# A minibinder against a Lapillicoccus LuxR family regulator

The starting design is a 67-residue minibinder that lays a strand and a long helix against a LuxR family two-component transcriptional regulator from Lapillicoccus, possibly one domain of the full protein. All structures and outcomes here are computed, not measured.

Target: MDELARPARGATRVLVVDDHRMMADAIALAVAGQPDLECVGIAVDLASALDEVERSAPDVVVMDLRLGRDDGLEATTRVLAQRPGLRVVVLTAYVNAGLLLRVADAGGVALLPKDGVLDDLLTAIRTAGPGRFFAPAELLRTMARAASDVEDTRRMLTPRELDVLALLARGYDATTAARALGISVQTCRSYIKSILAKLQTHTQLEAVVAALRLGLVHLDA

Starting design: MYILLDFKKVFEKFDSMSDEEFEKYKSENGDKLVEDIDKDKYTKAEKKLIVVLIFRNYESYKRRKKQ

Predicted complex (target, then binder):
Amino acid sequence: MDELARPARGATRVLVVDDHRMMADAIALAVAGQPDLECVGIAVDLASALDEVERSAPDVVVMDLRLGRDDGLEATTRVLAQRPGLRVVVLTAYVNAGLLLRVADAGGVALLPKDGVLDDLLTAIRTAGPGRFFAPAELLRTMARAASDVEDTRRMLTPRELDVLALLARGYDATTAARALGISVQTCRSYIKSILAKLQTHTQLEAVVAALRLGLVHLDA
Amino acid sequence: MYILLDFKKVFEKFDSMSDEEFEKYKSENGDKLVEDIDKDKYTKAEKKLIVVLIFRNYESYKRRKKQ
Repeated sequence: MDELARPARGATRVLVVDDHRMMADAIALAVAGQPDLECVGIAVDLASALDEVERSAPDVVVMDLRLGRDDGLEATTRVLAQRPGLRVVVLTAYVNAGLLLRVADAGGVALLPKDGVLDDLLTAIRTAGPGRFFAPAELLRTMARAASDVEDTRRMLTPRELDVLALLARGYDATTAARALGISVQTCRSYIKSILAKLQTHTQLEAVVAALRLGLVHLDA
Repeated sequence: MYILLDFKKVFEKFDSMSDEEFEKYKSENGDKLVEDIDKDKYTKAEKKLIVVLIFRNYESYKRRKKQ
């Protein structure tokens, strides 16, 4: 009796790229247990991923975002350059703002957490492809909320307050910023006070750090 | 819970465009695409992110087709 079904002819061929042996083995086993899927190999870094994609010609790559010293998004770009029709499903231990869009830019068709349910990964392997992007709803909400929070903060500041904040980020003080803007020092200090209140900070340095972190100002602009 | 964002028909539409037509569509119709996504299922912020994701994913896909 065979408890693991043999893959059907025409099964989807899956390559796992993950340097964490236990995780890679678990994914490979879950894939092999599916009659419509086949695990064709495991790679552990960028170089071996490229070799395995060429050797085994997979339909899908399950790509860990961190591959030791290698970047899984760079690896995604590189395997897709080698096989443009490949579908890449990205796994991540860490969710951060902008990751969904970075995966999309690299050409990935799915983004899932590594600590998620294996059935969701199997669904992504089966369904994701060009024009069919698979992601956790909570990730979409989290990223949309983060982007909205930055926009709301930017809208709280008046154009003049943004002008002052940009000069402070470039190292100006109230006197030199006032001169640059053609206003009195007292007026400039009032803008700084308003900025501190709106950013919920207590010092000019804290406000500049917050502004840089939130993308309200840029040092090269 | 997870989402399959299915915009395959949108990709097919984009594939029928020249590069110039696509860039014009992107600049002029991005907001309309936001309104055409299921208005009851997603917040306005989520729709904006989805549209950005559609355009970025298509542009990556398009570059690969030319290789």

The binder's N-terminal strand pairs with the target's strand at F133 and A135, and F11 of its first helix rests on target P130 and G131. Along its third helix, L49, V52 and L53 cover a hydrophobic patch around target L101, R56 forms a salt bridge with target D105, and R64 reaches target L80 and P84.

Each step adds mutations to the reference, the best design so far. Residues numbered up to 67 below are the binder's; higher numbers are the target's.

## Step 1: L4I and V52Y

L4I with V52Y appears to impair predicted binding severely. Strand residue I4 still meets target R132 and F134, and helix residue Y52 still meets L101. However, R56 leaves L101 and N57 loses its hydrogen bond to A104, so the bulky tyrosine may be displacing the helix. Neither mutation is kept.

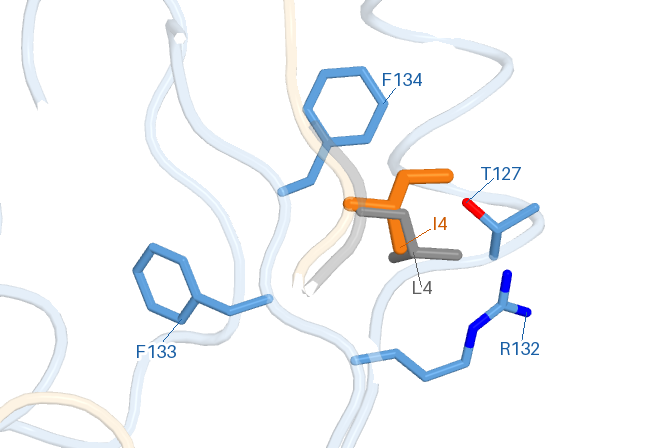
L4I beside target T127, R132, F133 and F134, with the old side chain gray, the new one orange and target residues blue. Throughout, dashed lines are the polar contacts of just the one model drawn; the text follows the consensus of the predictions, so the two can differ.

## Step 2: L53V and R63L

This step tries L53V and R63L; binding drops, per the model. L53 spans target L100, L101, A104 and F133, whereas the shorter valine reaches only L100, probably leaving the patch underfilled. Farther along the helix, R63 only grazes D105 and leucine finds no lasting partner. The reference stands.

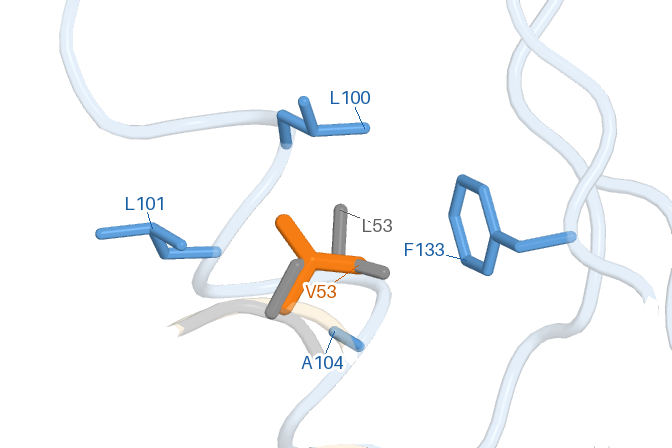
L53V with target L100, L101, A104 and F133.

## Step 3: I3V and N57M

With I3V and N57M in place, predicted binding is stronger than for the reference. V3 preserves the strand's hydrogen bond to target A135 and its contact with A137. Position 57 trades hydrogen bonds to the backbone of A104 and G108 for packing against G131, R132 and F133. Flexible, nonpolar methionine plausibly suits that surface, though its effect is not isolated. Both mutations carry forward.

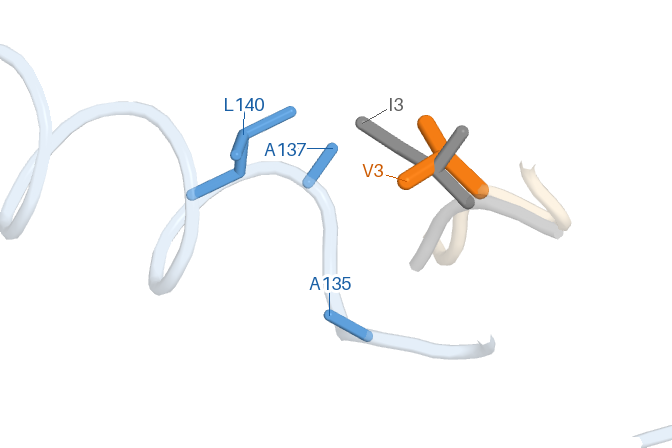
I3V near target A135, A137 and L140.

## Step 4: K8T and L49I

K8T with L49I appears to improve modelled binding. In the first helix, T8 lies against target G131 and R132 but lacks the backbone hydrogen bond K8 makes to G131. I49 retains M143 while giving up L100, L101 and A144. These contacts do not explain the gain. Both mutations join the reference.

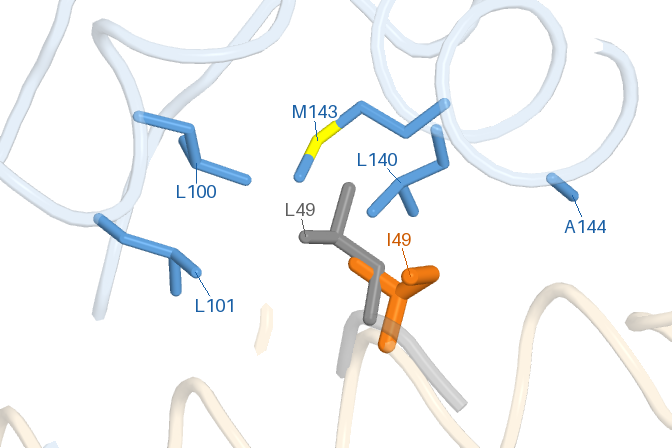
L49I among target L100, L101, L140, M143 and A144.

## Step 5: V3E and L4W

V3E and L4W are tried together; computed binding falls. E3 keeps valine's contacts, and W4 spreads beyond leucine's partners to target T123, A124, A128 and F133. The wider footprint brings no net benefit, perhaps because the indole crowds the strand or the glutamate puts a charge against nonpolar A137. Both are discarded.

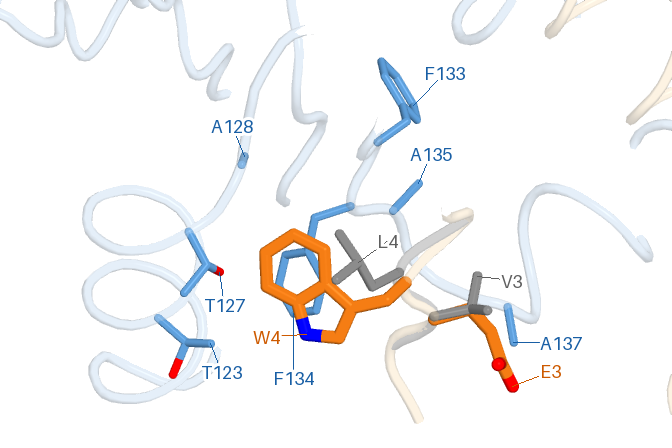
L4W and V3E with target T123, T127, F133, F134, A135 and A137.

## Step 6: I49L and R64I

With I49L and R64I in place, predicted binding is about the same as for the reference. Leucine regains target L100, L101 and A144, and I64 touches L80 and P84 as arginine does. Binder K48 also comes near the like-charged R155. The mutations may be individually neutral or may offset each other; the reference stays.

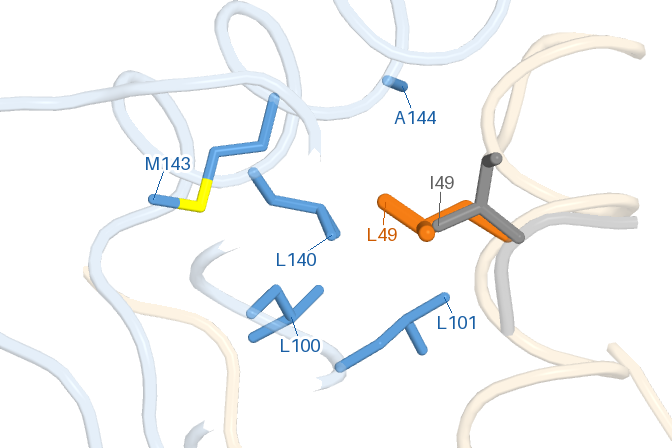
I49L against target L100, L101, L140, M143 and A144.

## Step 7: R56Y and M57I

R56Y with M57I appears to weaken predicted binding greatly. Tyrosine still lies on target L101 and D105 but cannot form a salt bridge, and R63 takes up that pairing. I57 exchanges G131 for A104, while V52 slips off L101 and L53 off F133. Losing two long, flexible side chains may unseat the helix. Neither mutation stays.

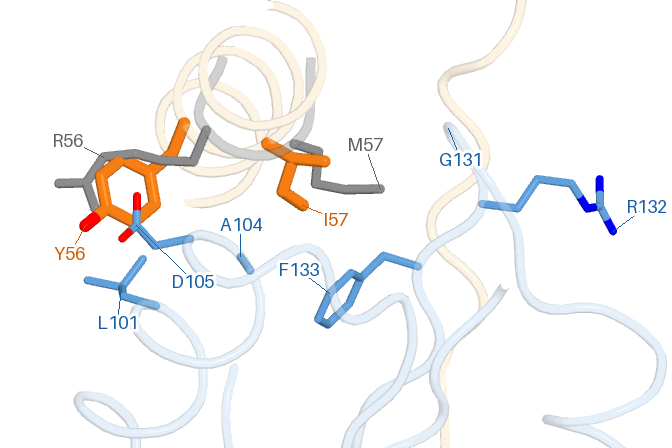
R56Y and M57I with target L101, A104, D105, G131 and F133.

## Step 8: F11W and R63F

This step tries F11W and R63F; binding holds steady, per the model. Tryptophan covers target P130 and G131 as phenylalanine does, consistent with a flat ring suiting this loop. F63 gives up arginine's hydrogen bond to the D105 backbone, which suggests that bond is dispensable. The reference is unchanged.

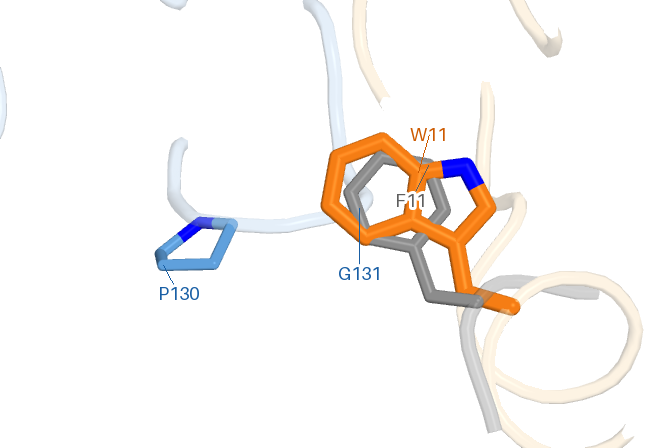
F11W over target P130 and G131.

## Step 9: Y2H and F11L

With Y2H and F11L in place, predicted binding is far weaker than for the reference. Y2 lies across target L112, P113, D120 and F134 through P136. The smaller histidine gains a hydrogen bond to D120 but otherwise keeps only F134. L11 loses P130, as does binder Y61. Reduced nonpolar coverage at either site could be responsible, and both mutations are dropped.

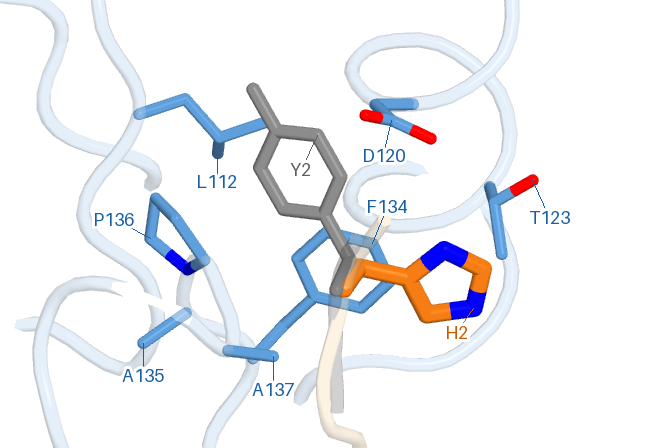
Y2H with target L112, D120, F134, A135 and P136.

## Step 10: Y2W and L5I

Y2W with L5I appears to impair modelled binding heavily. Despite its size, W2 reaches only target D120, F134 and P136. I5 keeps the strand's hydrogen bond to F133 but loses leucine's contact with L140, possibly because branching near the backbone changes its reach. The pair is set aside.

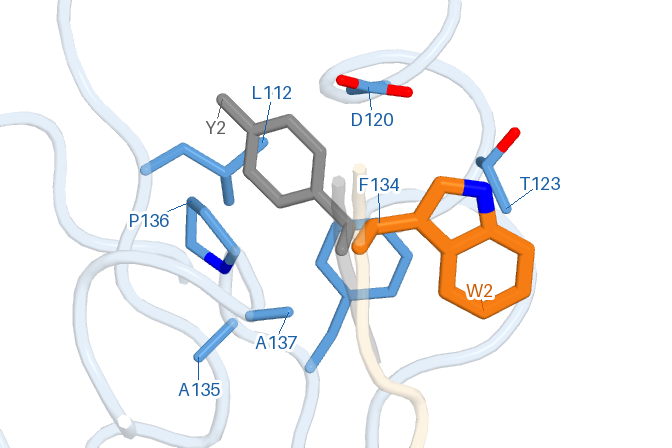
Y2W with target L112, D120, F134, A135 and P136.

## Step 11: A45F and E46K

A45F and E46K are tried early in the third helix; predicted binding declines. F45 shifts from target A144 to L140 and R141. E46 rests against all of these, but lysine merely brushes A144 and S148. Binder K44 also approaches R141, so this region may be unfavorable for positive charge. Neither mutation is retained.

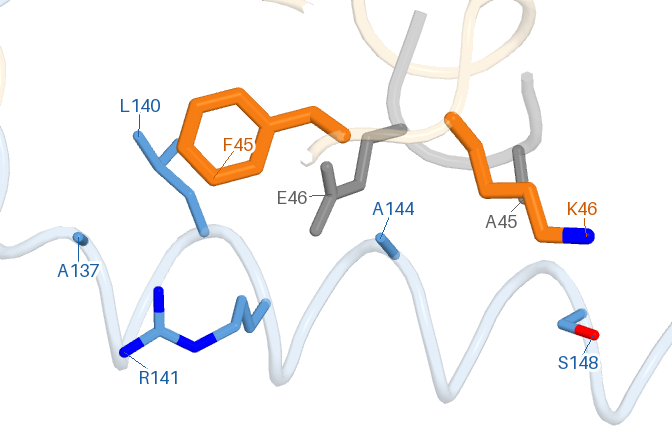
E46K and A45F near target L140, R141, A144 and S148.

## Step 12: L5T and F11Q

With L5T and F11Q in place, computed binding is much weaker than for the reference. T5 maintains the strand pairing but, like isoleucine, misses target L140. Q11 has no stable contact where phenylalanine covers P130 and G131. Both polar replacements give up hydrophobic packing, a likely cause, and both are rejected.

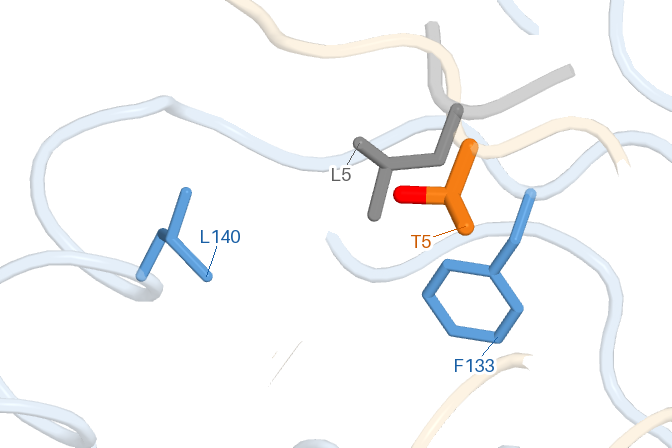
L5T beside target F133 and L140.

## Step 13: M1F and R64M

M1F with R64M appears to reduce predicted binding. At the N-terminus, F1 keeps the backbone bond to target A137 and adds packing there. At the far end, M64 holds L80 but releases P84, and E46 separately loses A144. Which change matters is unclear. The reference remains.

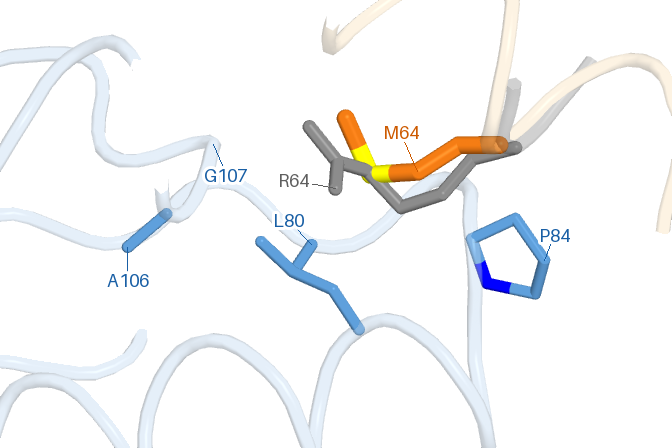
R64M with target L80, P84, A106 and G107.

## Step 14: T8I and F11A

This step tries T8I and F11A; binding drops sharply, per the model. I8 has threonine's partners, target G131 and R132. Alanine is too short to cover P130 and G131, and Y61 also leaves P130. As in steps 9 and 12, the missing ring at position 11 is the likelier cause. Neither mutation advances.

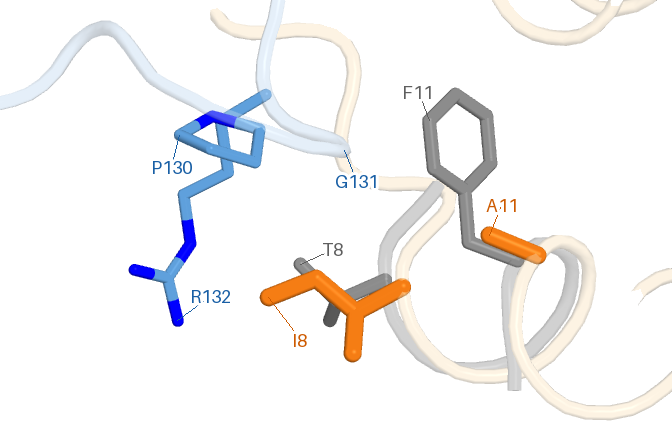
T8I and F11A beside target P130, G131 and R132.

## Step 15: F7A and L53F

With F7A and L53F in place, predicted binding is weaker than for the reference. In the loop after the strand, A7 keeps the backbone bond to target G131 but no longer packs there. F53 adds A104 to leucine's partners, yet V52 loses L101 and R56 packs less against D105, suggesting the ring pushes its neighbors away. Both are discarded.

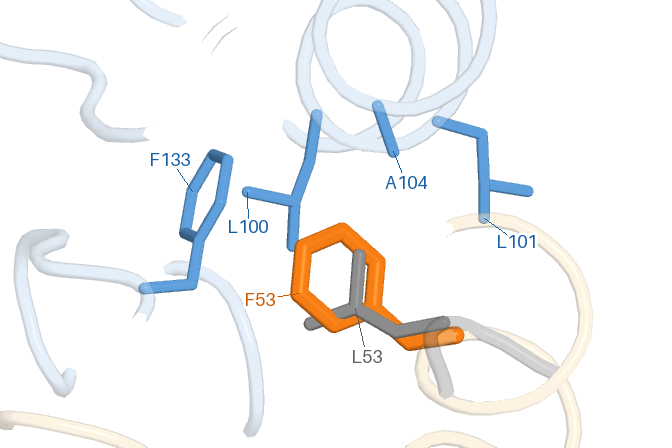
L53F among target L100, L101, A104 and F133.

## Step 16: Y2T and R64Y

Y2T with R64Y appears to leave predicted binding essentially unchanged. T2 retains only target D120 and A135 from tyrosine's broad footprint. Y64 keeps L80 and P84, adds A81 and A106, and hydrogen bonds to the A106 backbone. Either a gain offsets a loss, or Y2 matters less than its contacts suggest. The reference stands.

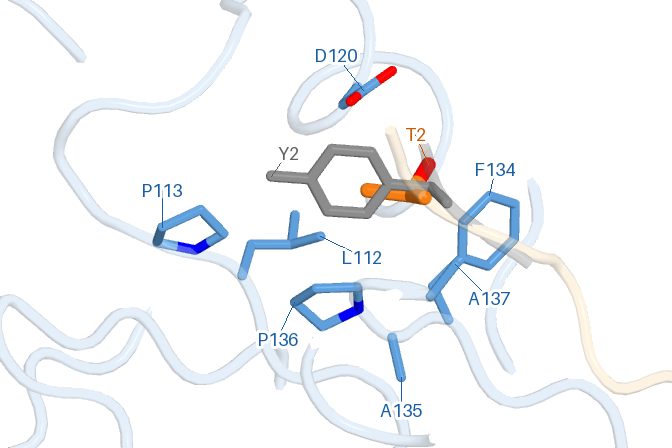
Y2T with target L112, P113, D120, F134, A135 and P136.

## Step 17: E46Q and L53Y

E46Q and L53Y are tried together; modelled binding falls steeply. Neutral Q46 keeps target A144 but leaves L140 and R141. Y53 exchanges L101 for A104 and brings a hydroxyl to a hydrophobic patch, where it is probably costly to bury. Neither mutation is kept.

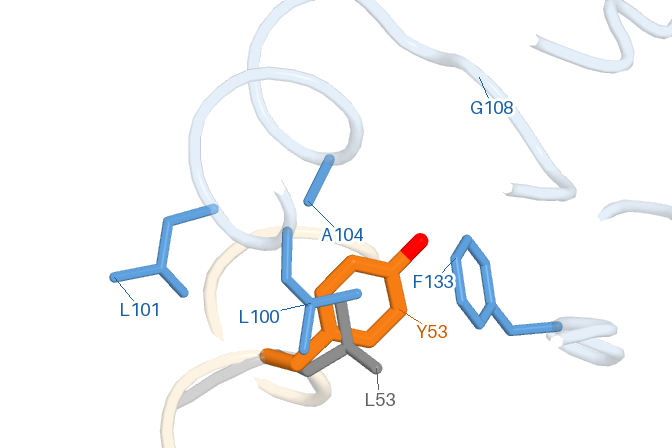
L53Y among target L100, L101, A104, G108 and F133.

## Step 18: K47R and R64I

With K47R and R64I in place, predicted binding is stronger than for the reference. Helix position 47 has no persistent target contact with either residue, and I64 preserves the packing on target L80 and P84. S60 moves its hydrogen bond from D105 to A104, and Q67 reaches A81. R64I gives no net gain alongside I49L in step 6, so the credit remains uncertain. Both mutations carry forward.

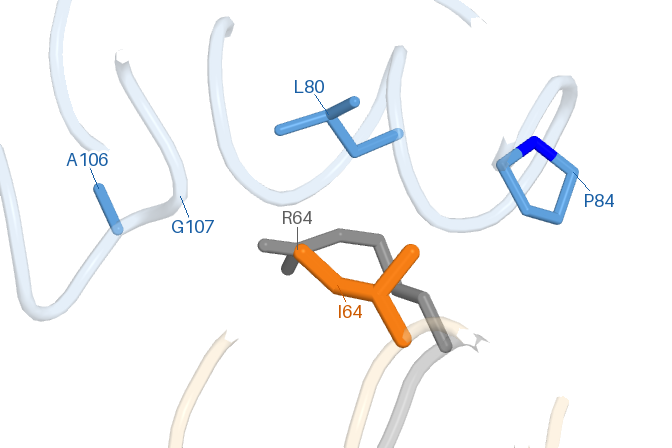
R64I with target L80, P84, A106 and G107.

## The resulting design

The best design comes from step 18 and carries I3V, K8T, K47R, L49I, N57M and R64I. It is predicted to bind far better than the starting design, with a confidently modelled interface.

Final design: MYVLLDFTKVFEKFDSMSDEEFEKYKSENGDKLVEDIDKDKYTKAERKIIVVLIFRMYESYKRIKKQ

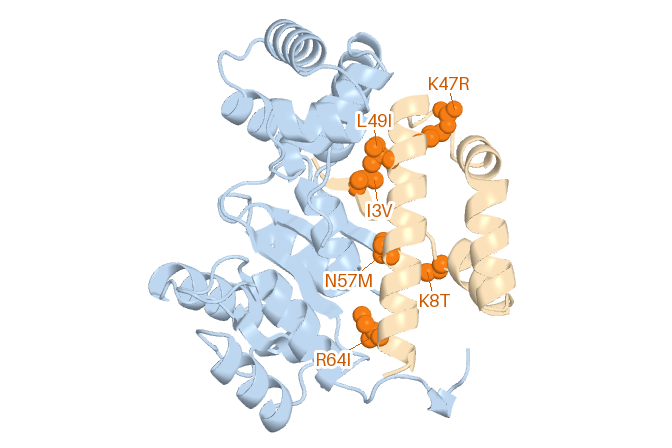
The whole final complex, with the target pale blue, the binder pale orange and side chains that differ from the start as orange spheres.

## What this target wants

Because mutations come in pairs, these preferences are inferences. The predictions favor a binder strand paired with target F133 and A135, with valine at position 3 and leucines at 4 and 5. Tyrosine fits position 2, although threonine is tolerated alongside Y64. The most consistent signal is an aromatic ring at position 11 over target P130 and G131: phenylalanine or tryptophan serves, whereas leucine, glutamine and alanine all accompany large predicted losses.

On the third helix, the predictions favor medium aliphatic side chains against the target's hydrophobic surface: isoleucine or leucine at 49, valine at 52 and leucine at 53. They also favor glutamate at 46 near target R141, arginine at 56 for D105, and methionine at 57 against F133. Position 64 accepts arginine, isoleucine or tyrosine, each reaching both L80 and P84.

The changes to avoid, on these predictions, are removing the ring at 11, shrinking or enlarging L53, placing tyrosine at 52 or 56, using beta-branched residues at 4, 5 or 57, and adding positive charge near target R141. A wider footprint alone is no reason to expect stronger binding.